Student: The target is DNA-directed RNA polymerase III subunit RPC9 from Mycosphaerellaceae, or a domain of it: MRMLDRTERELASEKYPYTKNPSAYSGDARKSAFQAFVLEAENVIQDALQDEWREKLQGMSREQIDKEFEPVQEMKCLTEPEMLMLYNHAPQCVEMLQPMIENCEERFTAEEQQMLVDVVVRVLRPDEVPSEG

The starting minibinder is: SLEKLLEARRIILRIRLYAIPIENDLAIGDEAAADETWRYIKPLAREALRLLREAGVDPSDFISLYFRIKRAYRRLKRAIRRARRQ

A model of the two together, with the target as the first chain:
Amino acid sequence: MRMLDRTERELASEKYPYTKNPSAYSGDARKSAFQAFVLEAENVIQDALQDEWREKLQGMSREQIDKEFEPVQEMKCLTEPEMLMLYNHAPQCVEMLQPMIENCEERFTAEEQQMLVDVVVRVLRPDEVPSEG
Amino acid sequence: SLEKLLEARRIILRIRLYAIPIENDLAIGDEAAADETWRYIKPLAREALRLLREAGVDPSDFISLYFRIKRAYRRLKRAIRRARRQ
Repeated sequence: MRMLDRTERELASEKYPYTKNPSAYSGDARKSAFQAFVLEAENVIQDALQDEWREKLQGMSREQIDKEFEPVQEMKCLTEPEMLMLYNHAPQCVEMLQPMIENCEERFTAEEQQMLVDVVVRVLRPDEVPSEG
Repeated sequence: SLEKLLEARRIILRIRLYAIPIENDLAIGDEAAADETWRYIKPLAREALRLLREAGVDPSDFISLYFRIKRAYRRLKRAIRRARRQ
């Protein structure tokens, strides 16, 4: 016997607006492009963090995660001004990226910096991404 | 707004991270620990959805993520309960 609670009923009902009216959430094309960039950049960083921490997290309680991971999350979170800088200037290399992020070299490894450049180029400069045919 | 979107993304990451120890707790048969952590996920999911709505962001990817995590959680619990009956 399964039933959805109130939270889950709300989540399930949100699914149906896109089935009935897919354009309900796309009223401003520039806002949508910026939101798409923010989502892709956050996905890249969150995937990298989850992969890095996956083994360690398996042994942690919620309280341990809150204590040990919270500082890491705060270090890796791009701020609103930093996101705007990346979106507006679309850095093509790590050297262009670094001045746009406060304390970039302390907060992000070289690999993470390159991952950010890659998402910037992929999302904001699509003409410069080689396609695999 | 961007502030609302970024706050929602922080909550979504927290949900993704909490799901990992739930898998481990269920693998070793500790349903009580898994259920306790799951109770923290539900209100976080509600708040993430509210923030995405306020930011005007399509919540479909988040909704898919939530139900994927829930499906995995329920599947593992069934397997544990089934093994104990046998």

Where do they meet?

Tutor: The binder's first helix lies along a target surface that mixes nonpolar residues, including V38, L39, L57 and F69, with polar ones such as E42 and Q46. Its second helix reaches target R62 and, with the third, the target's N-terminal region. Every structure and binding outcome here is computed, not measured.

Student: The starting design is our first template. Its T37 has no steady contact, while F67 rests on target L11 and A12. Would T37F with F67E change binding?

Tutor: Yes, it is predicted to be stronger, and this mutant becomes the template. F37 lies against target R62 and I65, while E67 only grazes target K15. The new aromatic packing plausibly helps, though neither substitution is tested alone.

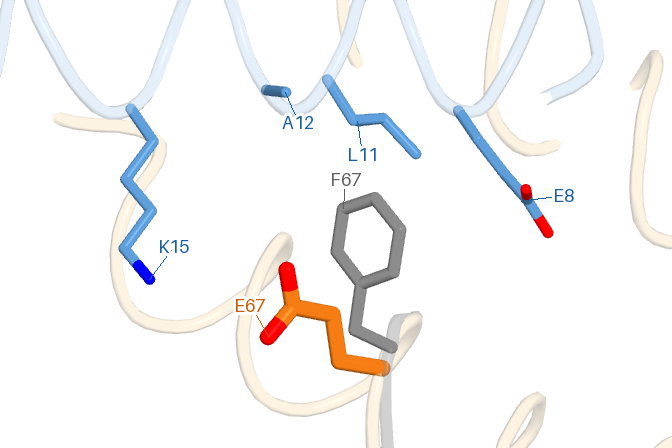
F67E, with the old side chain gray, the new one orange, and target E8, L11, A12 and K15 blue. The close-ups each come from a single predicted structure, whose polar contacts are dashed; the description keeps to bonds found in a majority of the models.

Student: Binder P21 and N24 brush target L57 and R54 respectively, and D25 has no steady partner. After P21I, N24D and D25H, is binding more or less avid?

Tutor: Less avid, by prediction, so the template stays. I21 meets target L57 and I65, and D24 forms a salt bridge with target R54, but the binder shifts. Replacing a proline may reshape the helix enough to offset those gains.

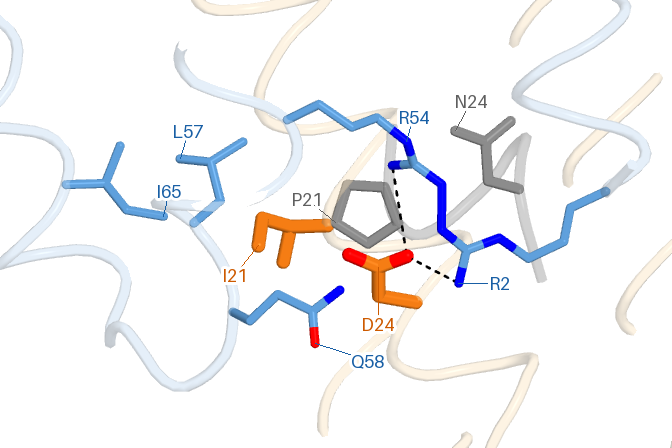
P21I and N24D near target R54, L57 and I65, with the old binder laid onto the new pose.

Student: Binder L5 touches target Q35 and V38, Y66 touches target T7, E8 and L11, and K70 pairs with that E8. Would L5R, Y66F and K70R make a stronger or weaker candidate?

Tutor: A far weaker one, as modelled. In a shifted pose, R5 reaches target L39, F66 and R70 lack steady contacts, and binder R9 loses its hydrogen bonds to target Q46. Putting charge beside a nonpolar patch may contribute.

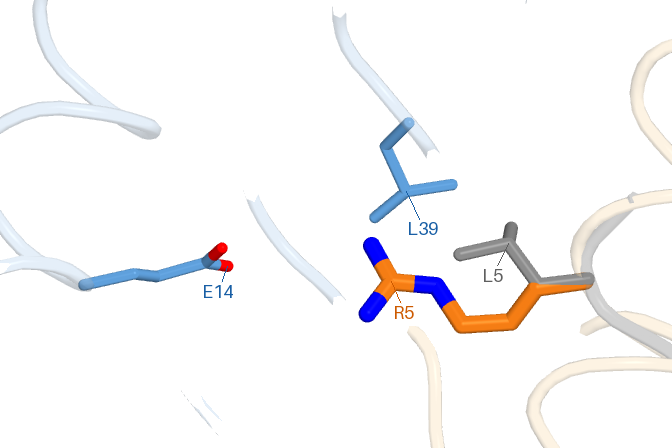
L5R with target E14 and L39, the old binder overlaid on the new pose.

Student: Binder L13 sits against target Q46, L49 and F69. Would L13I, with N24D and D25H at those barely engaged positions, alter binding?

Tutor: Yes, the prediction is stronger binding, and all three enter the template. I13 keeps the same partners, D24 skims target Q58, and H25 has none, so contacts don't explain the gain. The earlier mutant shares N24D and D25H, which suggests the difference lies with L13I, keeping P21, or both.

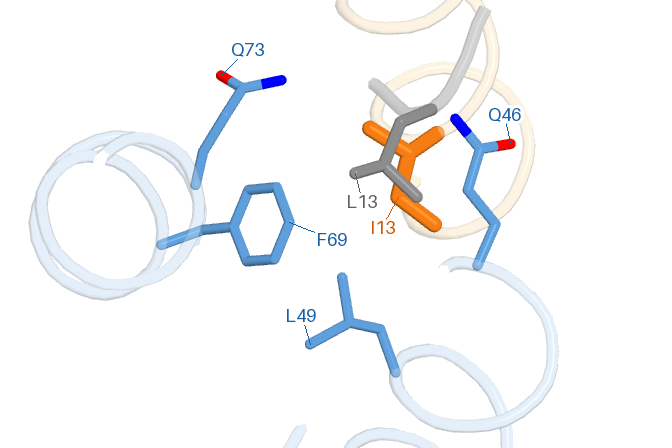
L13I among target Q46, L49, F69 and Q73.

Student: Binder I12 grazes target Q46, R53 has no steady contact, and Y66 rests on target T7. After I12L, R53S and Y66N, does it bind more or less avidly?

Tutor: Far less avidly, by prediction, and the template stands. This mutant cannot be placed reliably on the target, leaving the cause unclear.

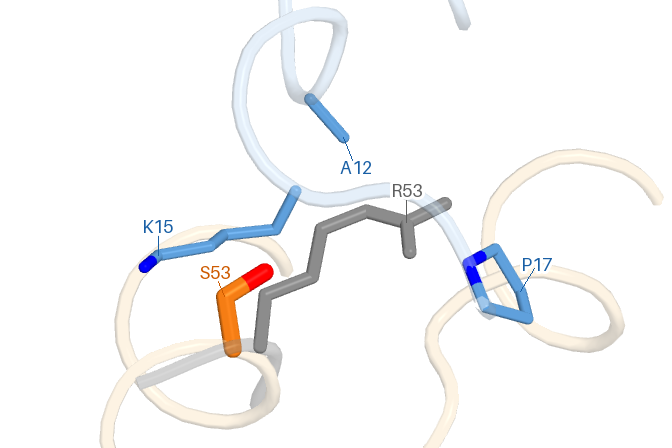
R53S near target A12, K15 and P17, with the mutant laid onto the earlier pose.

Student: Binder L5 covers target Q35, V38 and L39; L17 covers target W53, L57 and F69; I20 covers target Q50, R54 and L57. Is the L5A, L17M, I20V mutant stronger or weaker?

Tutor: Much weaker, computationally. A5 loses contact, M17 no longer reaches target W53, and V20 touches target L57 and Q58. The binder moves, and its R9 lets go of target Q46. Thinner nonpolar packing is a likely cause.

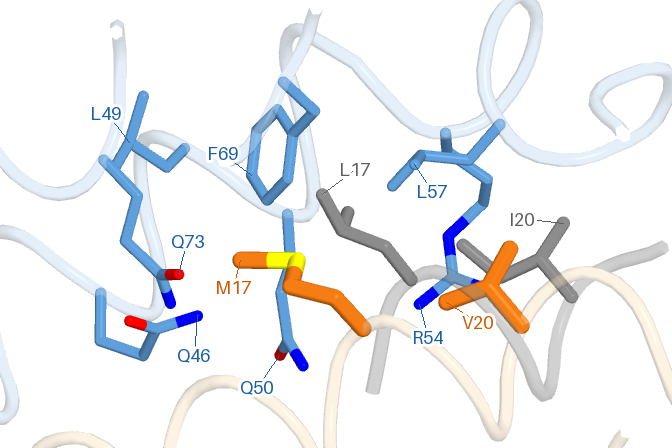
L17M and I20V beside target Q50, R54, L57 and F69.

Student: Binder R14 and Y18 both bond to target D66, with Y18 also against target R62 and I65. Binder V57 skims target Q35 and L39. Would R14Y, Y18W and V57I make a difference?

Tutor: Yes, predicted binding is far weaker, with no dependable pose. Replacing both partners of target D66 could be costly, but that is conjecture.

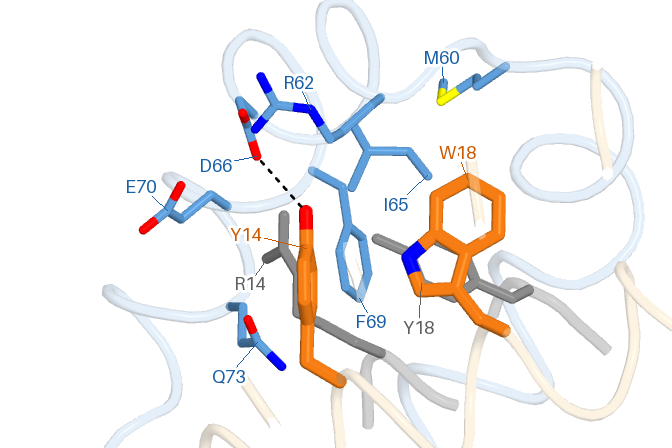
Y18W and R14Y near target R62, I65, D66 and E70.

Student: Binder R9 lies on target L39 and E42 and hydrogen-bonds to target N43 and Q46. Binder I13 touches target Q46, L49 and F69, and Y40 bonds to target R62. After R9L, I13N and Y40G, is binding more or less avid?

Tutor: Far less, as modelled, and the pose moves. L9 keeps the packing without the hydrogen bonds, N13 retains only target Q46, and G40 scarcely reaches target R62. Any of these losses could matter.

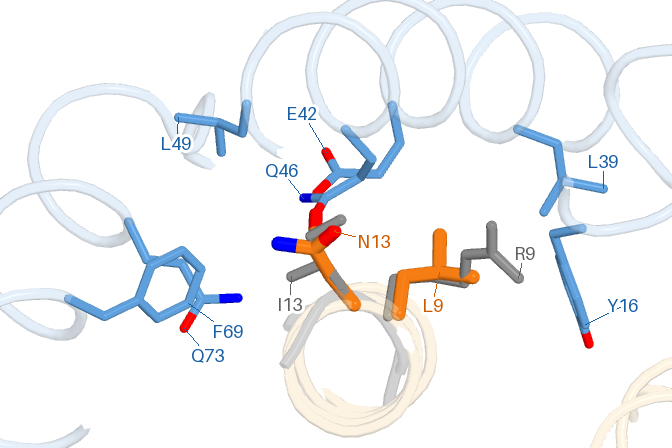
R9L and I13N near target L39, E42, Q46 and F69, the old binder overlaid on the new pose.

Student: Binder F37 rests on target S61, R62 and I65. Would F37E, with R9T at the position bonding to target N43 and Q46, be stronger or weaker?

Tutor: Much weaker, the prediction says. The binder shifts, T9 touches only target E42, and E37 forms a salt bridge with target R62. That charge pair apparently cannot make up for the lost packing and hydrogen bonds.

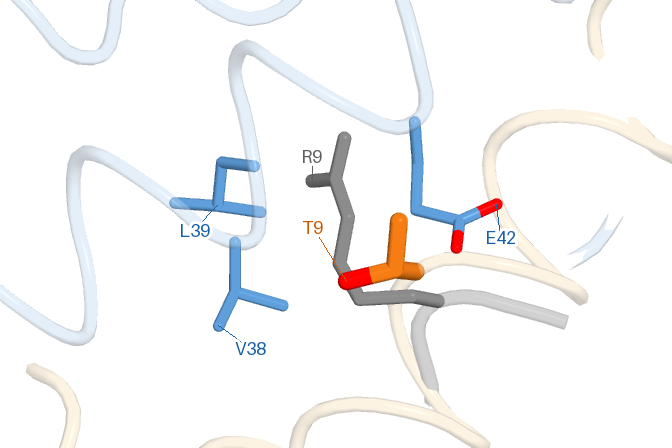
R9T beside target V38, L39 and E42, with the old binder laid onto the new pose.

Student: Binder I13 contacts target Q46, L49 and F69, while R53 and V57 touch little or nothing. Would I13H, R53E and V57T change binding?

Tutor: Yes, it is expected to weaken greatly. H13 hydrogen-bonds to target Q46 but leaves L49 and F69, and binder R9 loses its own bonds to Q46 as the pose shifts. E53 and T57 gain nothing, so suspicion falls on the more polar residue at position 13.

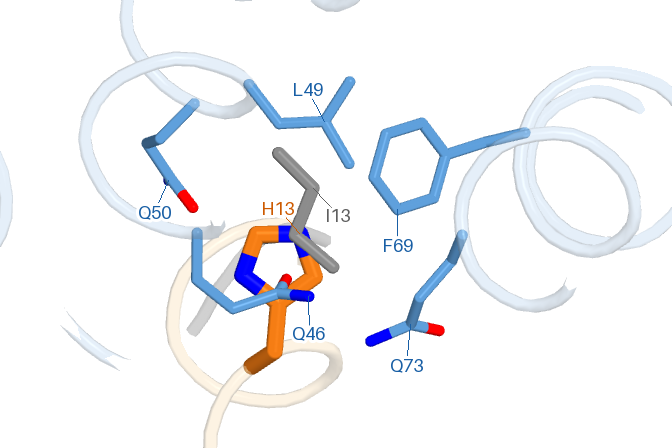
I13H among target Q46, L49, Q50 and F69.

Student: Binder R14 pairs with target D66, L17 nestles against target W53, L57 and F69, and R74 has no steady partner. After R14K, L17D and R74K, is binding more or less avid?

Tutor: Far less, by prediction, and no trustworthy pose emerges. L17D is the chemical suspect, since burying a carboxylate among nonpolar groups is costly, but it is not isolated.

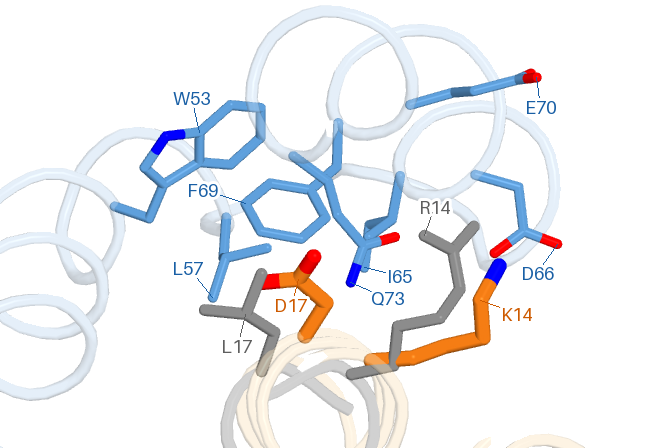
L17D and R14K near target W53, L57, D66 and F69, the mutant overlaid on the earlier pose.

Student: Binder L5 touches target Q35, V38 and L39, D24 grazes target Q58, and I63 meets target E8. Would L5Q, D24H and I63R give a stronger or weaker candidate?

Tutor: Weaker, as computed. The pose shifts, Q5 keeps only target V38, H24 settles on target Q58, and R63 disengages. This fits a preference for leucine at position 5 without proving it.

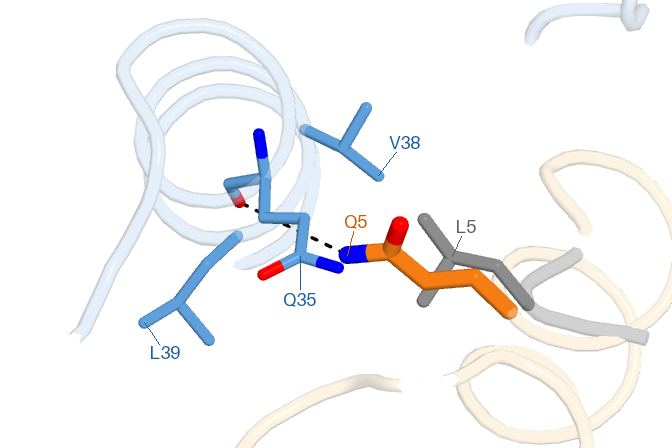
L5Q beside target Q35, V38 and L39, with the old binder laid onto the new pose.

Student: Binder R10 engages target Q73, E74 and C77, E36 brushes target R62, and R46 lies on target L11. Would R10P, E36I and R46N affect binding?

Tutor: Yes, modelled binding falls sharply. P10 barely reaches target Q73, I36 and N46 have no steady contacts, and binder R9 finds different partners in a shifted pose. Proline lacks a backbone NH and may distort the helix here.

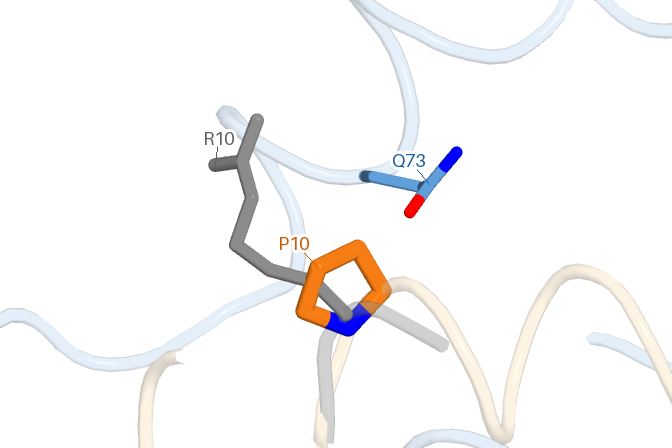
R10P near target Q73, the old binder overlaid on the new pose.

Student: Binder R9 bonds to target N43 and Q46, whereas R50 has no steady contact. After R9E and R50V, is binding more or less avid?

Tutor: Apparently neither; predicted binding is about the same, and the template stays. E9 keeps the side-chain and backbone hydrogen bonds with target Q46 despite the like charge of target E42, and binder R16 adds a bond to Q46. V50 remains uninvolved. Bonding to target Q46 may matter more than positive charge.

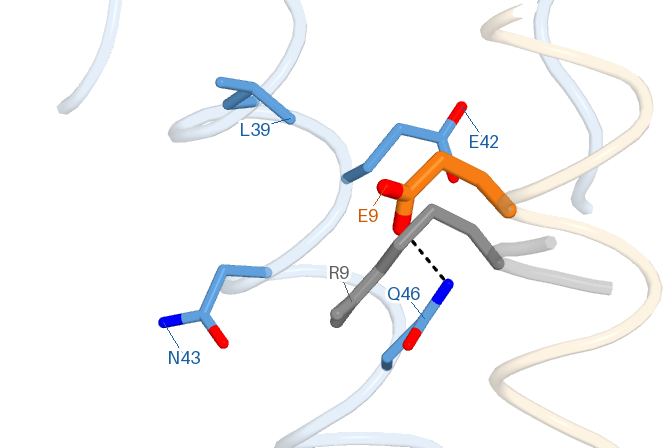
R9E among target L39, E42, N43 and Q46.

Student: Binder L6 rests on target E80 and M83, and I13 on target Q46, L49 and F69. Is the L6R, I13N mutant stronger or weaker?

Tutor: Far weaker, by prediction. R6 hydrogen-bonds to the backbone of target L78, and N13 to target Q46, but both lose their nonpolar contacts, and binder L5 slips off target Q35 and V38. The new bonds seem a poor exchange for that packing.

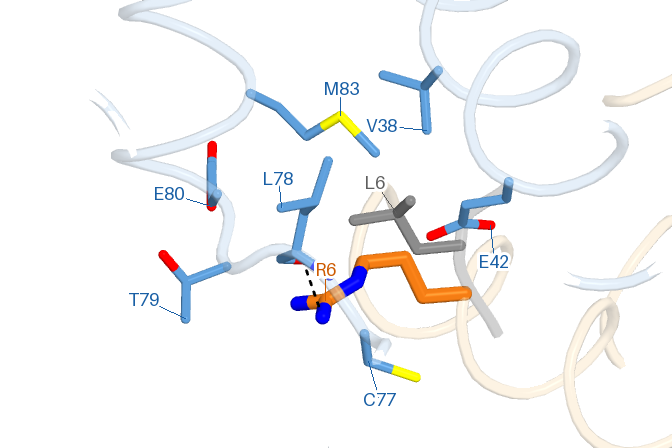
L6R near target L78, E80 and M83.

Student: Binder R10 engages target Q73, E74 and C77, Y18 engages target R62, I65 and D66, and E67 skims target M3 and T7. Would R10Y, Y18V and E67L alter binding?

Tutor: Yes, it is predicted to be much weaker, with the placement uncertain. Giving up the salt bridge to target E74 and the hydrogen bond to target D66 might contribute.

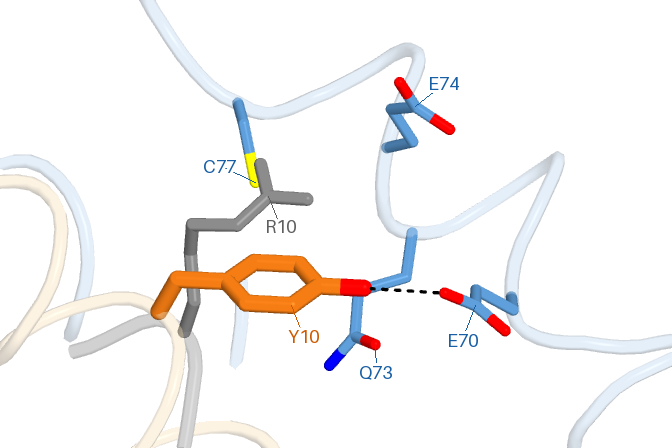
R10Y beside target E70, Q73, E74 and C77.

Student: Binder L2 touches target F34, V38 and E80, L6 touches target E80 and M83, and R46 touches target L11. After L2Y, L6M and R46F, is binding more or less avid?

Tutor: More avid, as modelled, and this becomes the template. Y2 keeps leucine's partners, adds target T79 and M83, and hydrogen-bonds to the backbone of target L78. M6 moves to target E42, and F46 spans target L11 and Y16. Broader aromatic packing probably helps, though the credit cannot be divided.

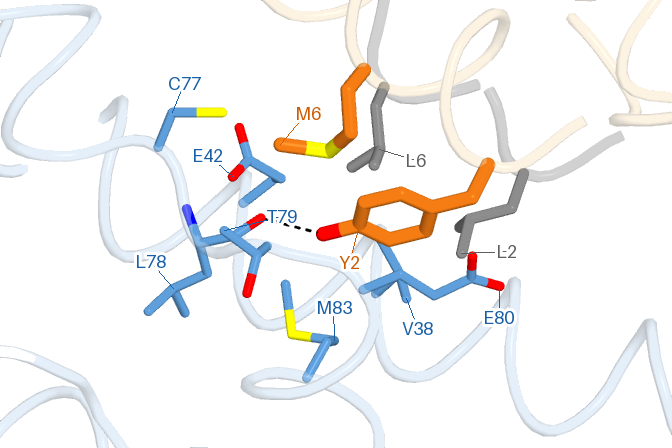
L2Y and L6M near target V38, E42, L78, T79 and M83.

Student: Binder Y2 now has those contacts, and I13 touches target Q46 and F69. Would Y2L with I13L be a stronger or weaker candidate?

Tutor: Far weaker, by prediction. L2 loses target L78, T79 and M83, while L13 keeps both partners and adds target Q73 in a shifted pose. That points toward the tyrosine, although isoleucine's shape may also count.

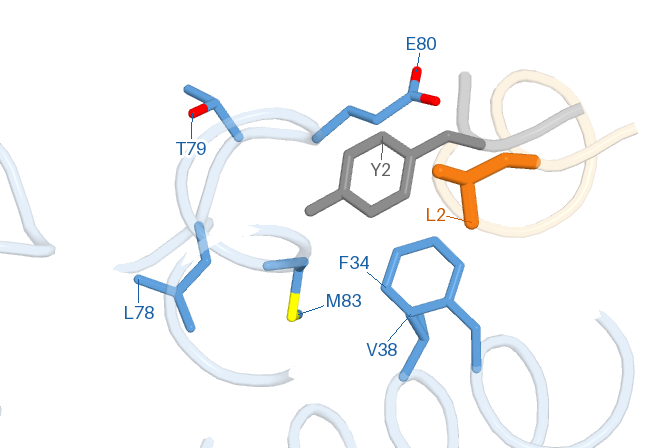
Y2L among target F34, V38, L78, T79, E80 and M83.

Student: Which design comes out best overall?

Tutor: The one carrying L2Y, L6M, L13I, N24D, D25H, T37F, R46F and F67E. It has a confidently modelled interface and is predicted to bind far better than the start: SYEKLMEARRIIIRIRLYAIPIEDHLAIGDEAAADEFWRYIKPLAFEALRLLREAGVDPSDFISLYERIKRAYRRLKRAIRRARRQ

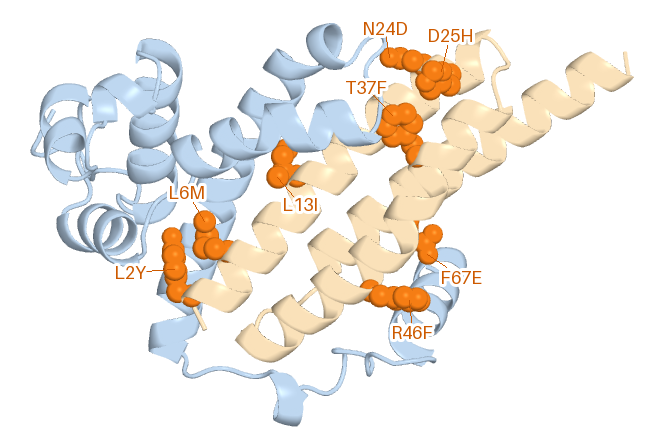
The final complex, with the target pale blue, the binder pale orange and side chains that differ from the start as orange spheres.

Student: So what does this target want from a binder?

Tutor: The predictions favor a first helix with nonpolar L5, I13, L17 and I20 along target V38, L39, F69 and L57. They favor aromatics around it: Y2 reaching the backbone of target L78, F37 on target R62 and I65, and F46 on target L11 and Y16. Binder position 9 seems to need hydrogen bonding to target Q46, which arginine or glutamate can supply. Binder R10 against target Q73, and R14 and Y18 against target D66, look worth keeping.

Because the substitutions come in groups, these preferences are inferences. The predictions argue against small or polar residues at binder position 5, polar ones at 13, charge at 17 and proline at 10, and against trading nonpolar packing for an extra hydrogen bond or salt bridge.